Interviewer: The target is a bacterial phosphate propanoyltransferase, with this sequence: MYPSVRPMNSQRFLVEVSARHIHLSEPHCAEIFGKGYELKKIKDLSQPGLFACQETVDIQIGQETLKEIRVVGPLRSRTQIEISRTDAHHLKTDAPLRLSGDLEDSQGCAVIGPQGVANLKEGLITAKRHLHLNPEEAQKLNLKNGQEISIKIKGERELIFHKVTTRVDPSYKAAVHLDTDEGNAAGIKGRGEGEIKTSLRGGRPKAADEAIS

The starting design is a 72-residue minibinder: DDEVDEAIRELREFGERYPRFRELARALVEALLAGRDGISPERIRELFRLLHRAVFESARGTYDPERILAEI

Modelled complex:
């Protein structure tokens, strides 16, 4: 937790803007699109194994609907919907700010597809900005899973995002993911570059060591 | 005027995308067209509440199209 540790990292990372999307469980996919339905891939995503599908769904909470939410494959064990704060406002919901997979007690909704409507008891979250790393990348950067960092985005709308959560998994490839609100604030259309800045916990240097810059 | 036209467009698209609700969507469009010259924003909201209720009931396995249609 030290400014004296060589954590200062000028390495640049891919920054991607993730639009609202849904990951489907097999049972929900069958209910929404029909038994045995195979999602149709239209584009590989940067994270290995993930792909955008031709299919979309609508979701409904009370009397509010969010339309044409992109399906991202492959199927998962649990259905999860990631939206922005702007989307949550339009749905008149306080969908909690969460990382992927952190779905317990999150917002529920109806998920509408051509063959039926699934009742999602939980799984609608507001997407929390994060940095994907595999373990080797995390070790080289001296970052731990769950560690919060800051990312600078250069450009005409230059800014620093604080509280970027590091996520470490063997299946990941280094990339920062932002939602559309965050991308617009930073002037990013789809993809950009980010640079790691000083850790949030490193804000108070040791008194004696500071005298020499 | 623009509100009614937008509502009709939305309902038609919904019925085309979601066959389970096609008959309801058609009936709601017909109700909008019949009241076009004087339909209130409140009536438009009432008609959409029926659609939202159909979705909610379908999600819970209790959707009865005839019952909802009778309320139009």
């Amino acid at each position: 937790m030290y400014p004296s540790v060589r954590p200062m990292n000028s390495q640049r990372f891919l920054v991607e803007v993730s639009a609202r999307h849904i990951h489907l469980s097999e049972p929900h996919c069958a209910e929404i699109f029909g038994k045995g339905y195979e999602l149709k891939k239209i584009k590989d995503l940067s994270q290995p194994g993930l792909f955008a599908c031709q299919e979309t769904v609508d979701i409904q909470i009370g009397q509010e609907t969010l339309k044409e939410i992109r399906v991202v494959g492959p199927l998962r064990s649990r259905t999860q919907i990631e939206i922005s704060r702007t989307d949550a406002h339009h749905l008149k919901t306080d969908a909690p700010l969460r990382l992927s997979g952190d779905l317990e007690d999150s917002q529920g909704c109806a998920v509408i597809g051509p063959q039926g409507v699934a009742n999602l008891k939980e799984g609608l979250i507001t997407a929390k900005r994060h940095l994907h790393l595999n373990p080797e990348e995390a070790q080289k950067l001296n970052l731990k899973n769950g560690q919060e960092i800051s990312i600078k985005i250069k450009g005409e709308r230059e800014l620093i995002f604080h509280k970027v959560t590091t996520r470490v998994d063997p299946s990941y490839k280094a990339a920062v993911h932002l939602d559309t609100d965050e991308g617009n604030a930073a002037g990013i259309k789809g993809r950009g570059e980010g640079e790691i800045k000083t850790s949030l916990r490193g804000g108070r240097p040791k008194a004696a060591d500071e005298a020499i810059s | 005027d623009d509100e009614v036209d937008e509502a009709i467009r939305e309902l038609r698209e919904f019925g085309e995308r979601y066959p389970r609700f096609r008959e309801l969507a058609r009936a709601l469009v017909e109700a909008l067209l019949a009241g076009r010259d004087g339909i209130s924003p409140e009536r438009i909201r009432e008609l959409f509440r029926l659609l939202h209720r159909a979705v909610f009931e379908s999600a819970r396995g209790t959707y009865d199209p005839e019952r909802i249609l009778a309320e139009i």

Where does it sit?

Designer: Against a patch of target strands and loops that includes the hydrophobic I112 and V117, the acidic D58, and the polar Q60 and Q63. All structures and binding changes here are computed, not measured.

Interviewer: What affinity change is expected from Y to L at binder position 18?

Designer: A predicted decrease. Y18, in a binder loop, hydrogen bonds to the target's D58 and rests against D58, I112, G113 and P114. Leucine keeps no stable contact and the binder sits differently, suggesting that the ring helps position it.

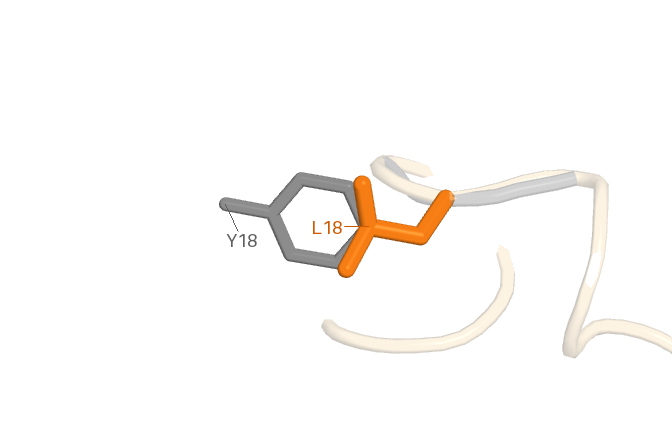
Y to L at position 18, with the old binder laid onto the new pose, the old side chain gray and the new orange; target residues, otherwise blue, are too distant to draw. Each close-up shows one of several predicted models, with close polar atoms joined by dashes; the description keeps to bonds found in a majority of the models.

Interviewer: Evaluate Y to N at position 18.

Designer: Predicted affinity decreases. The binder can no longer be placed reliably. Asparagine can form hydrogen bonds, but is probably too small and polar to cover the target's I112 and G113.

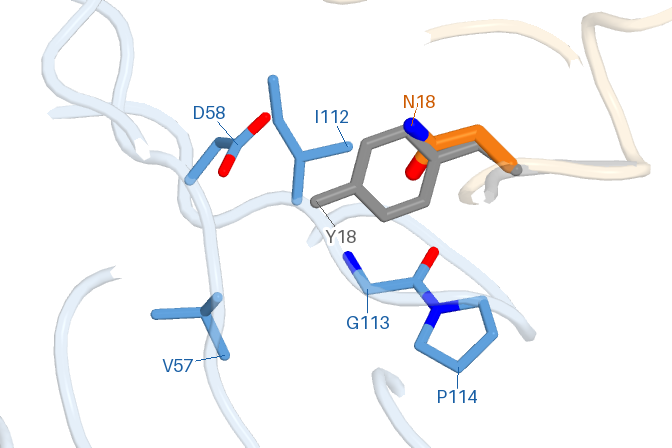
Y to N at position 18, overlaid on the earlier pose beside target D58, I112, G113 and P114.

Interviewer: Does H to N at position 52 hold the target more firmly?

Designer: No, far less firmly in the prediction. H52, on the binder's third helix, has a backbone hydrogen bond with target Q60 and lies against Q60 and Q63. Asparagine leaves the binding arrangement uncertain, perhaps because it offers less surface to those glutamines.

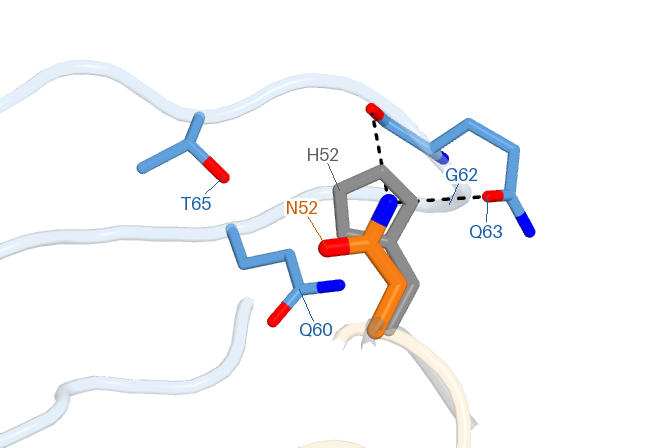
H to N at position 52, with target Q60, G62, Q63 and T65.

Interviewer: Is Y to F at position 18 a gain or a loss?

Designer: A predicted gain, and this becomes the working design. The ring still meets target D58, I112 and G113, though the hydrogen bond and P114 contact go. The hydroxyl may cost more to remove from water than its bond repays. The gain comes despite binder E13 now approaching the like-charged target E68.

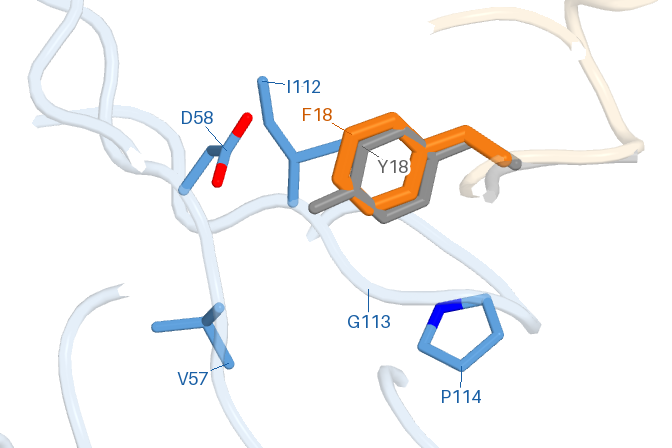
Y to F at position 18, with target D58, I112, G113 and P114.

Interviewer: How does F to V at position 14 change engagement?

Designer: It greatly weakens modelled engagement. F14 reaches from the binder's first helix to target I112. Valine is also hydrophobic but makes no lasting contact, so reach seems to matter.

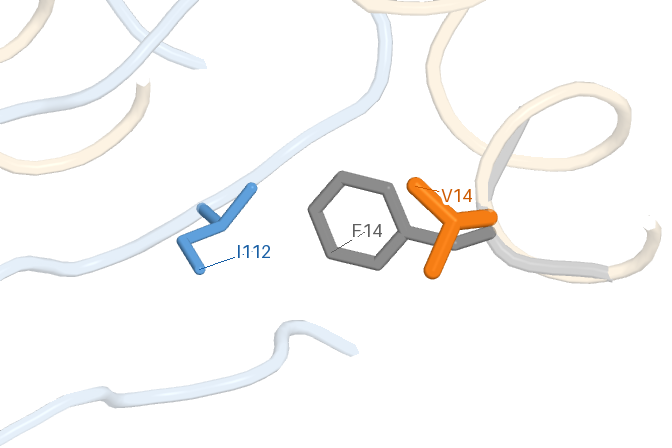
F to V at position 14, with target I112.

Interviewer: What is expected from E to T at position 10, R to Y at 17 and R to E at 60 together?

Designer: A large decrease in predicted affinity, with no dependable placement. Two salt bridges lose their binder partners: E10 paired with target K67, and R17 with target D58. Binder R60 has no regular contact to lose. The bridges are plausible causes, but this round isolates nothing.

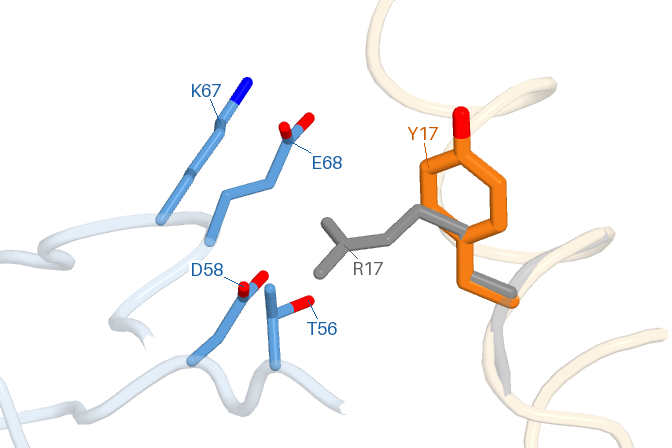
R to Y at position 17, overlaid on the earlier pose beside target T56, D58, K67 and E68.

Interviewer: Evaluate E to K at position 10 alone.

Designer: Computed affinity decreases. The salt bridge and packing with target K67 disappear, and lysine finds no other partner. A positive charge presumably suits that neighbor poorly.

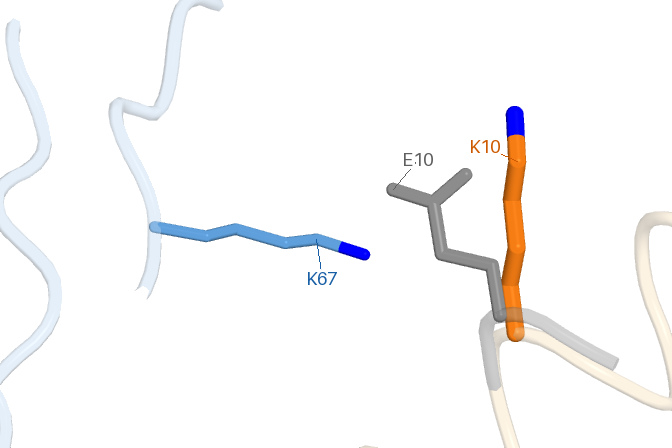
E to K at position 10, with target K67.

Interviewer: Is the target held more firmly with H to R at position 52?

Designer: Yes, more firmly as modelled, and the working design takes it on. Arginine retains the backbone hydrogen bond with target Q60 and the packing against Q60 and Q63. It also reaches T65 and hydrogen bonds to Q63's backbone, so its length and polar tip probably both help.

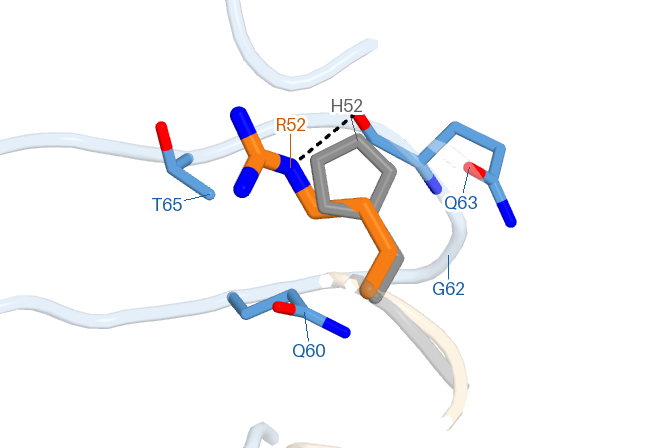
H to R at position 52, with target Q60, G62, Q63 and T65.

Interviewer: Gain or loss for F to Y at position 18, S to Y at 58 and A to G at 59?

Designer: A large predicted loss, with the binder's position unresolved. In the working design, F18 covers target I112, S58 touches V117, and A59 touches V117 and N119. Tyrosine at 58 might crowd the strand and glycine might loosen the helix, but the three effects cannot be separated.

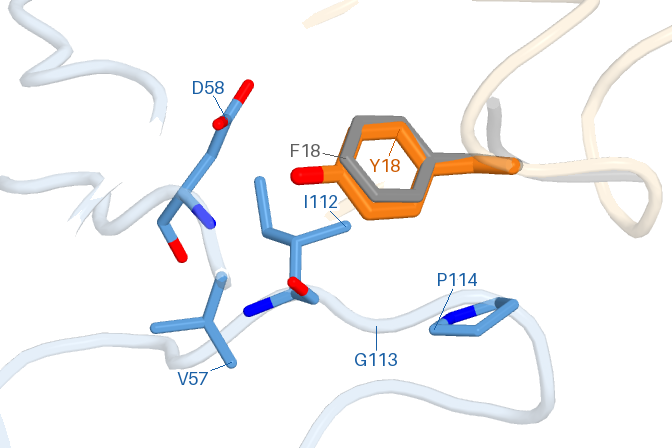
F to Y at position 18, overlaid on the earlier pose beside target D58, I112, G113 and P114.

Interviewer: How does P to F at position 19 affect engagement?

Designer: Predicted engagement weakens sharply. The binder's proline touches target P114. Phenylalanine keeps that contact, adds Q115 and forms a backbone-to-backbone hydrogen bond with P114. Elsewhere, however, binder R49 loses target Q63 and binder R52 loses T65, which may outweigh the local additions.

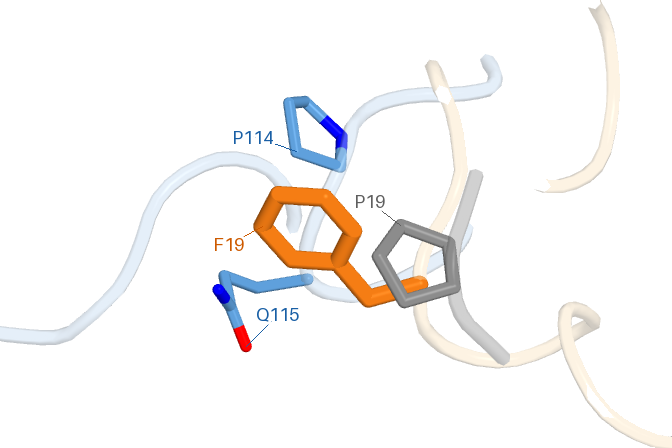
P to F at position 19, with target P114 and Q115.

Interviewer: What affinity change is expected from P to F at position 19, R to H at 49 and F to L at 56?

Designer: A predicted increase, and all three enter the working design. F19 again meets target P114 and Q115, with the same backbone bond. On the third helix, H49 holds the contact with target Q63, and L56 settles against G62, whereas F56 only grazes Q60. Since F19 alone fares badly, one or both helix replacements apparently make the difference, perhaps by letting loop and helix fit simultaneously.

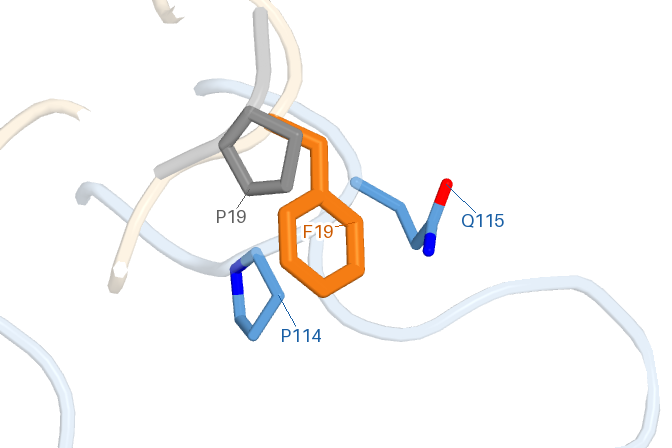
P to F at position 19, with target P114 and Q115.

Interviewer: Evaluate A to K at position 59.

Designer: Predicted affinity falls steeply. A59 sits against target N119, and with lysine no clear complex emerges. There is probably too little room for a long, charged side chain.

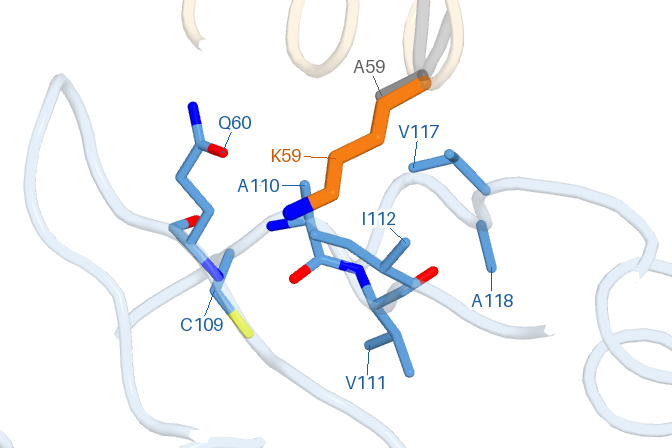
A to K at position 59, overlaid on the earlier pose beside target Q60, A110, I112 and V117.

Interviewer: Does R to L at position 52 give a firmer hold?

Designer: No, a far looser one is predicted. R52 spans target Q60, Q63 and T65, while the leucine variant has no convincing placement. A branched hydrocarbon seems ill suited to this polar patch.

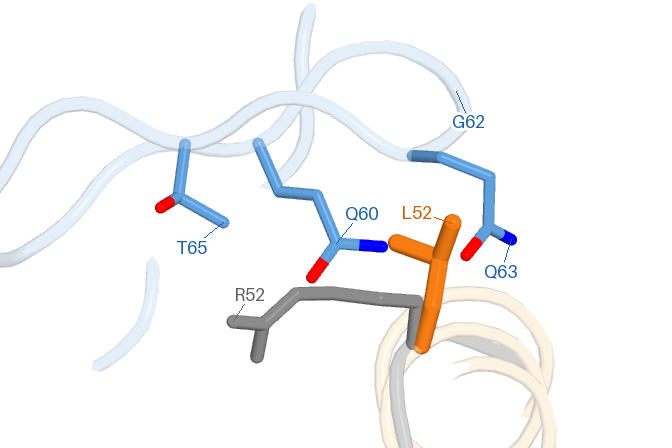
R to L at position 52, overlaid on the earlier pose beside target Q60, Q63 and T65.

Interviewer: Would F to L at position 18 be a gain or a loss?

Designer: A large computed loss. The ring's fit against target D58, I112 and G113 gives way to an uncertain arrangement. Leucine now trails both aromatic residues, which suggests that a broad, flat side chain matters beyond hydrophobicity.

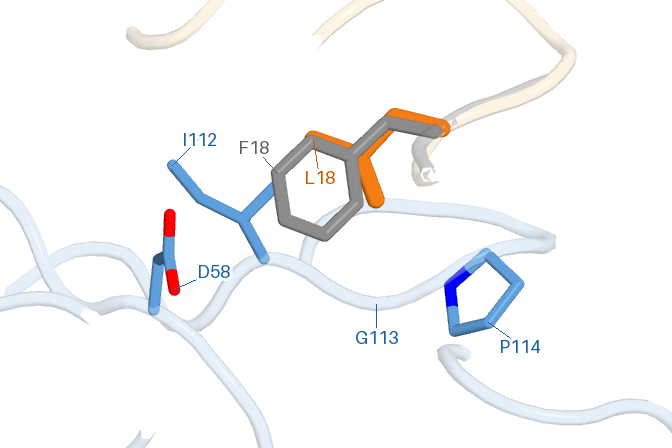
F to L at position 18, overlaid on the earlier pose beside target D58, I112, G113 and P114.

Interviewer: How do E to R at position 10, H to R at 49 and R to A at 52 change engagement?

Designer: They weaken predicted engagement greatly, leaving no trustworthy binding geometry. The first reverses the charge facing target K67, the second alters a contact with Q63, and the third removes the side chain reaching T65. Any could contribute.

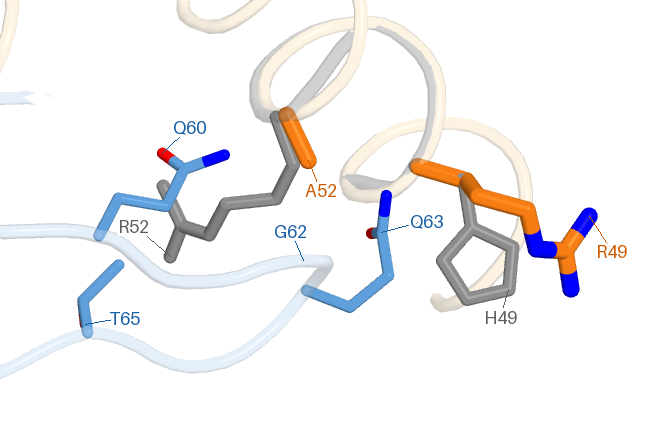
R to A at position 52 and H to R at 49, overlaid on the earlier pose beside target Q60, Q63 and T65.

Interviewer: What is expected from F to Y at position 18 alone?

Designer: A large decrease in modelled affinity. Tyrosine keeps the ring's contacts and regains its hydrogen bond to target D58. Meanwhile binder R17 trades its D58 salt bridge for hydrogen bonds to target T56, and binder E13 no longer lies near target E68. Competition for D58 is conceivable, but the starting design has both tyrosine and that bridge, so the contacts don't fully explain the drop.

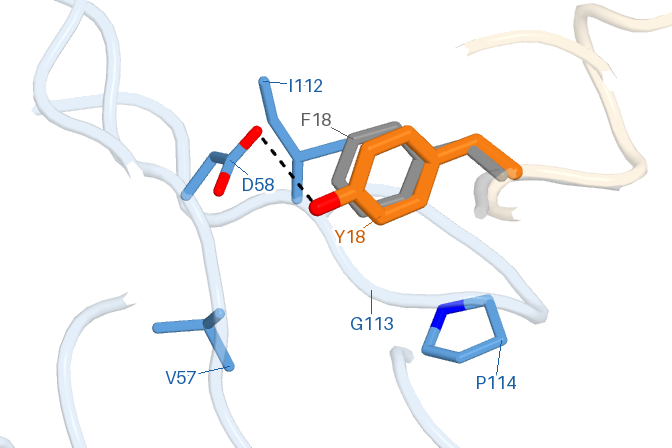
F to Y at position 18, with target D58, I112, G113 and P114.

Interviewer: Evaluate E to D at position 10, E to A at 30 and S to Y at 58.

Designer: Predicted affinity decreases greatly, and the binder's location becomes doubtful. Aspartate may be too short to reach target K67, and tyrosine too bulky beside V117. E30, on the binder's second helix, has no consistent target contact. No single replacement can be blamed.

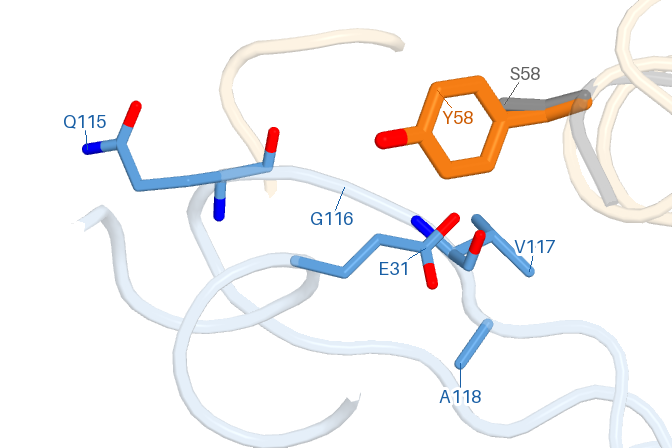
S to Y at position 58, overlaid on the earlier pose beside target Q115, G116, V117 and A118.

Interviewer: Which design is best overall?

Designer: The one carrying F18, F19, H49, R52 and L56. It is predicted to bind far better than the start, with a confidently modelled interface: DDEVDEAIRELREFGERFFRFRELARALVEALLAGRDGISPERIRELFHLLRRAVLESARGTYDPERILAEI

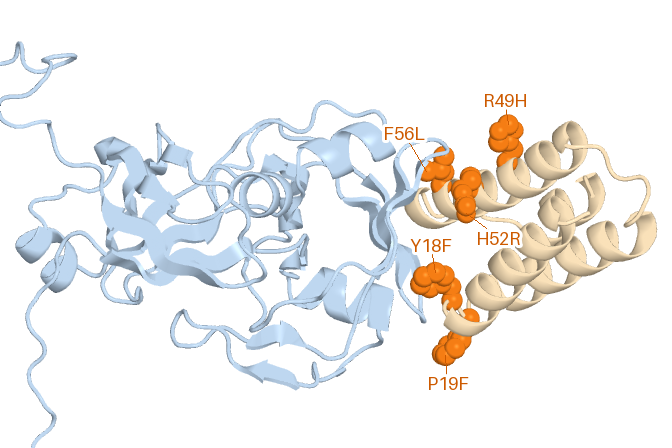
The final complex, with the target pale blue, the binder pale orange and side chains that differ from the start as orange spheres.

Interviewer: What does this target want from a binder?

Designer: The predictions favor aromatic rings at binder positions 14 and 18, with phenylalanine preferred at 18, over target I112 and G113. They favor a long, polar arginine at 52 across target Q60, Q63 and T65, and glutamate at 10 opposite K67. Arginine at 17 pairs with target D58, though it is never varied alone. Phenylalanine at 19, beside target P114 and Q115, is favored in company with binder H49 and L56, but not by itself. Alanine suits 59, and a small residue probably suits 58.

They disfavor leucine, asparagine or tyrosine at 18, valine at 14, asparagine or leucine at 52, and lysine at 10 or 59. An extra hydrogen bond is no guarantee of better predicted binding, especially when contacts elsewhere are lost.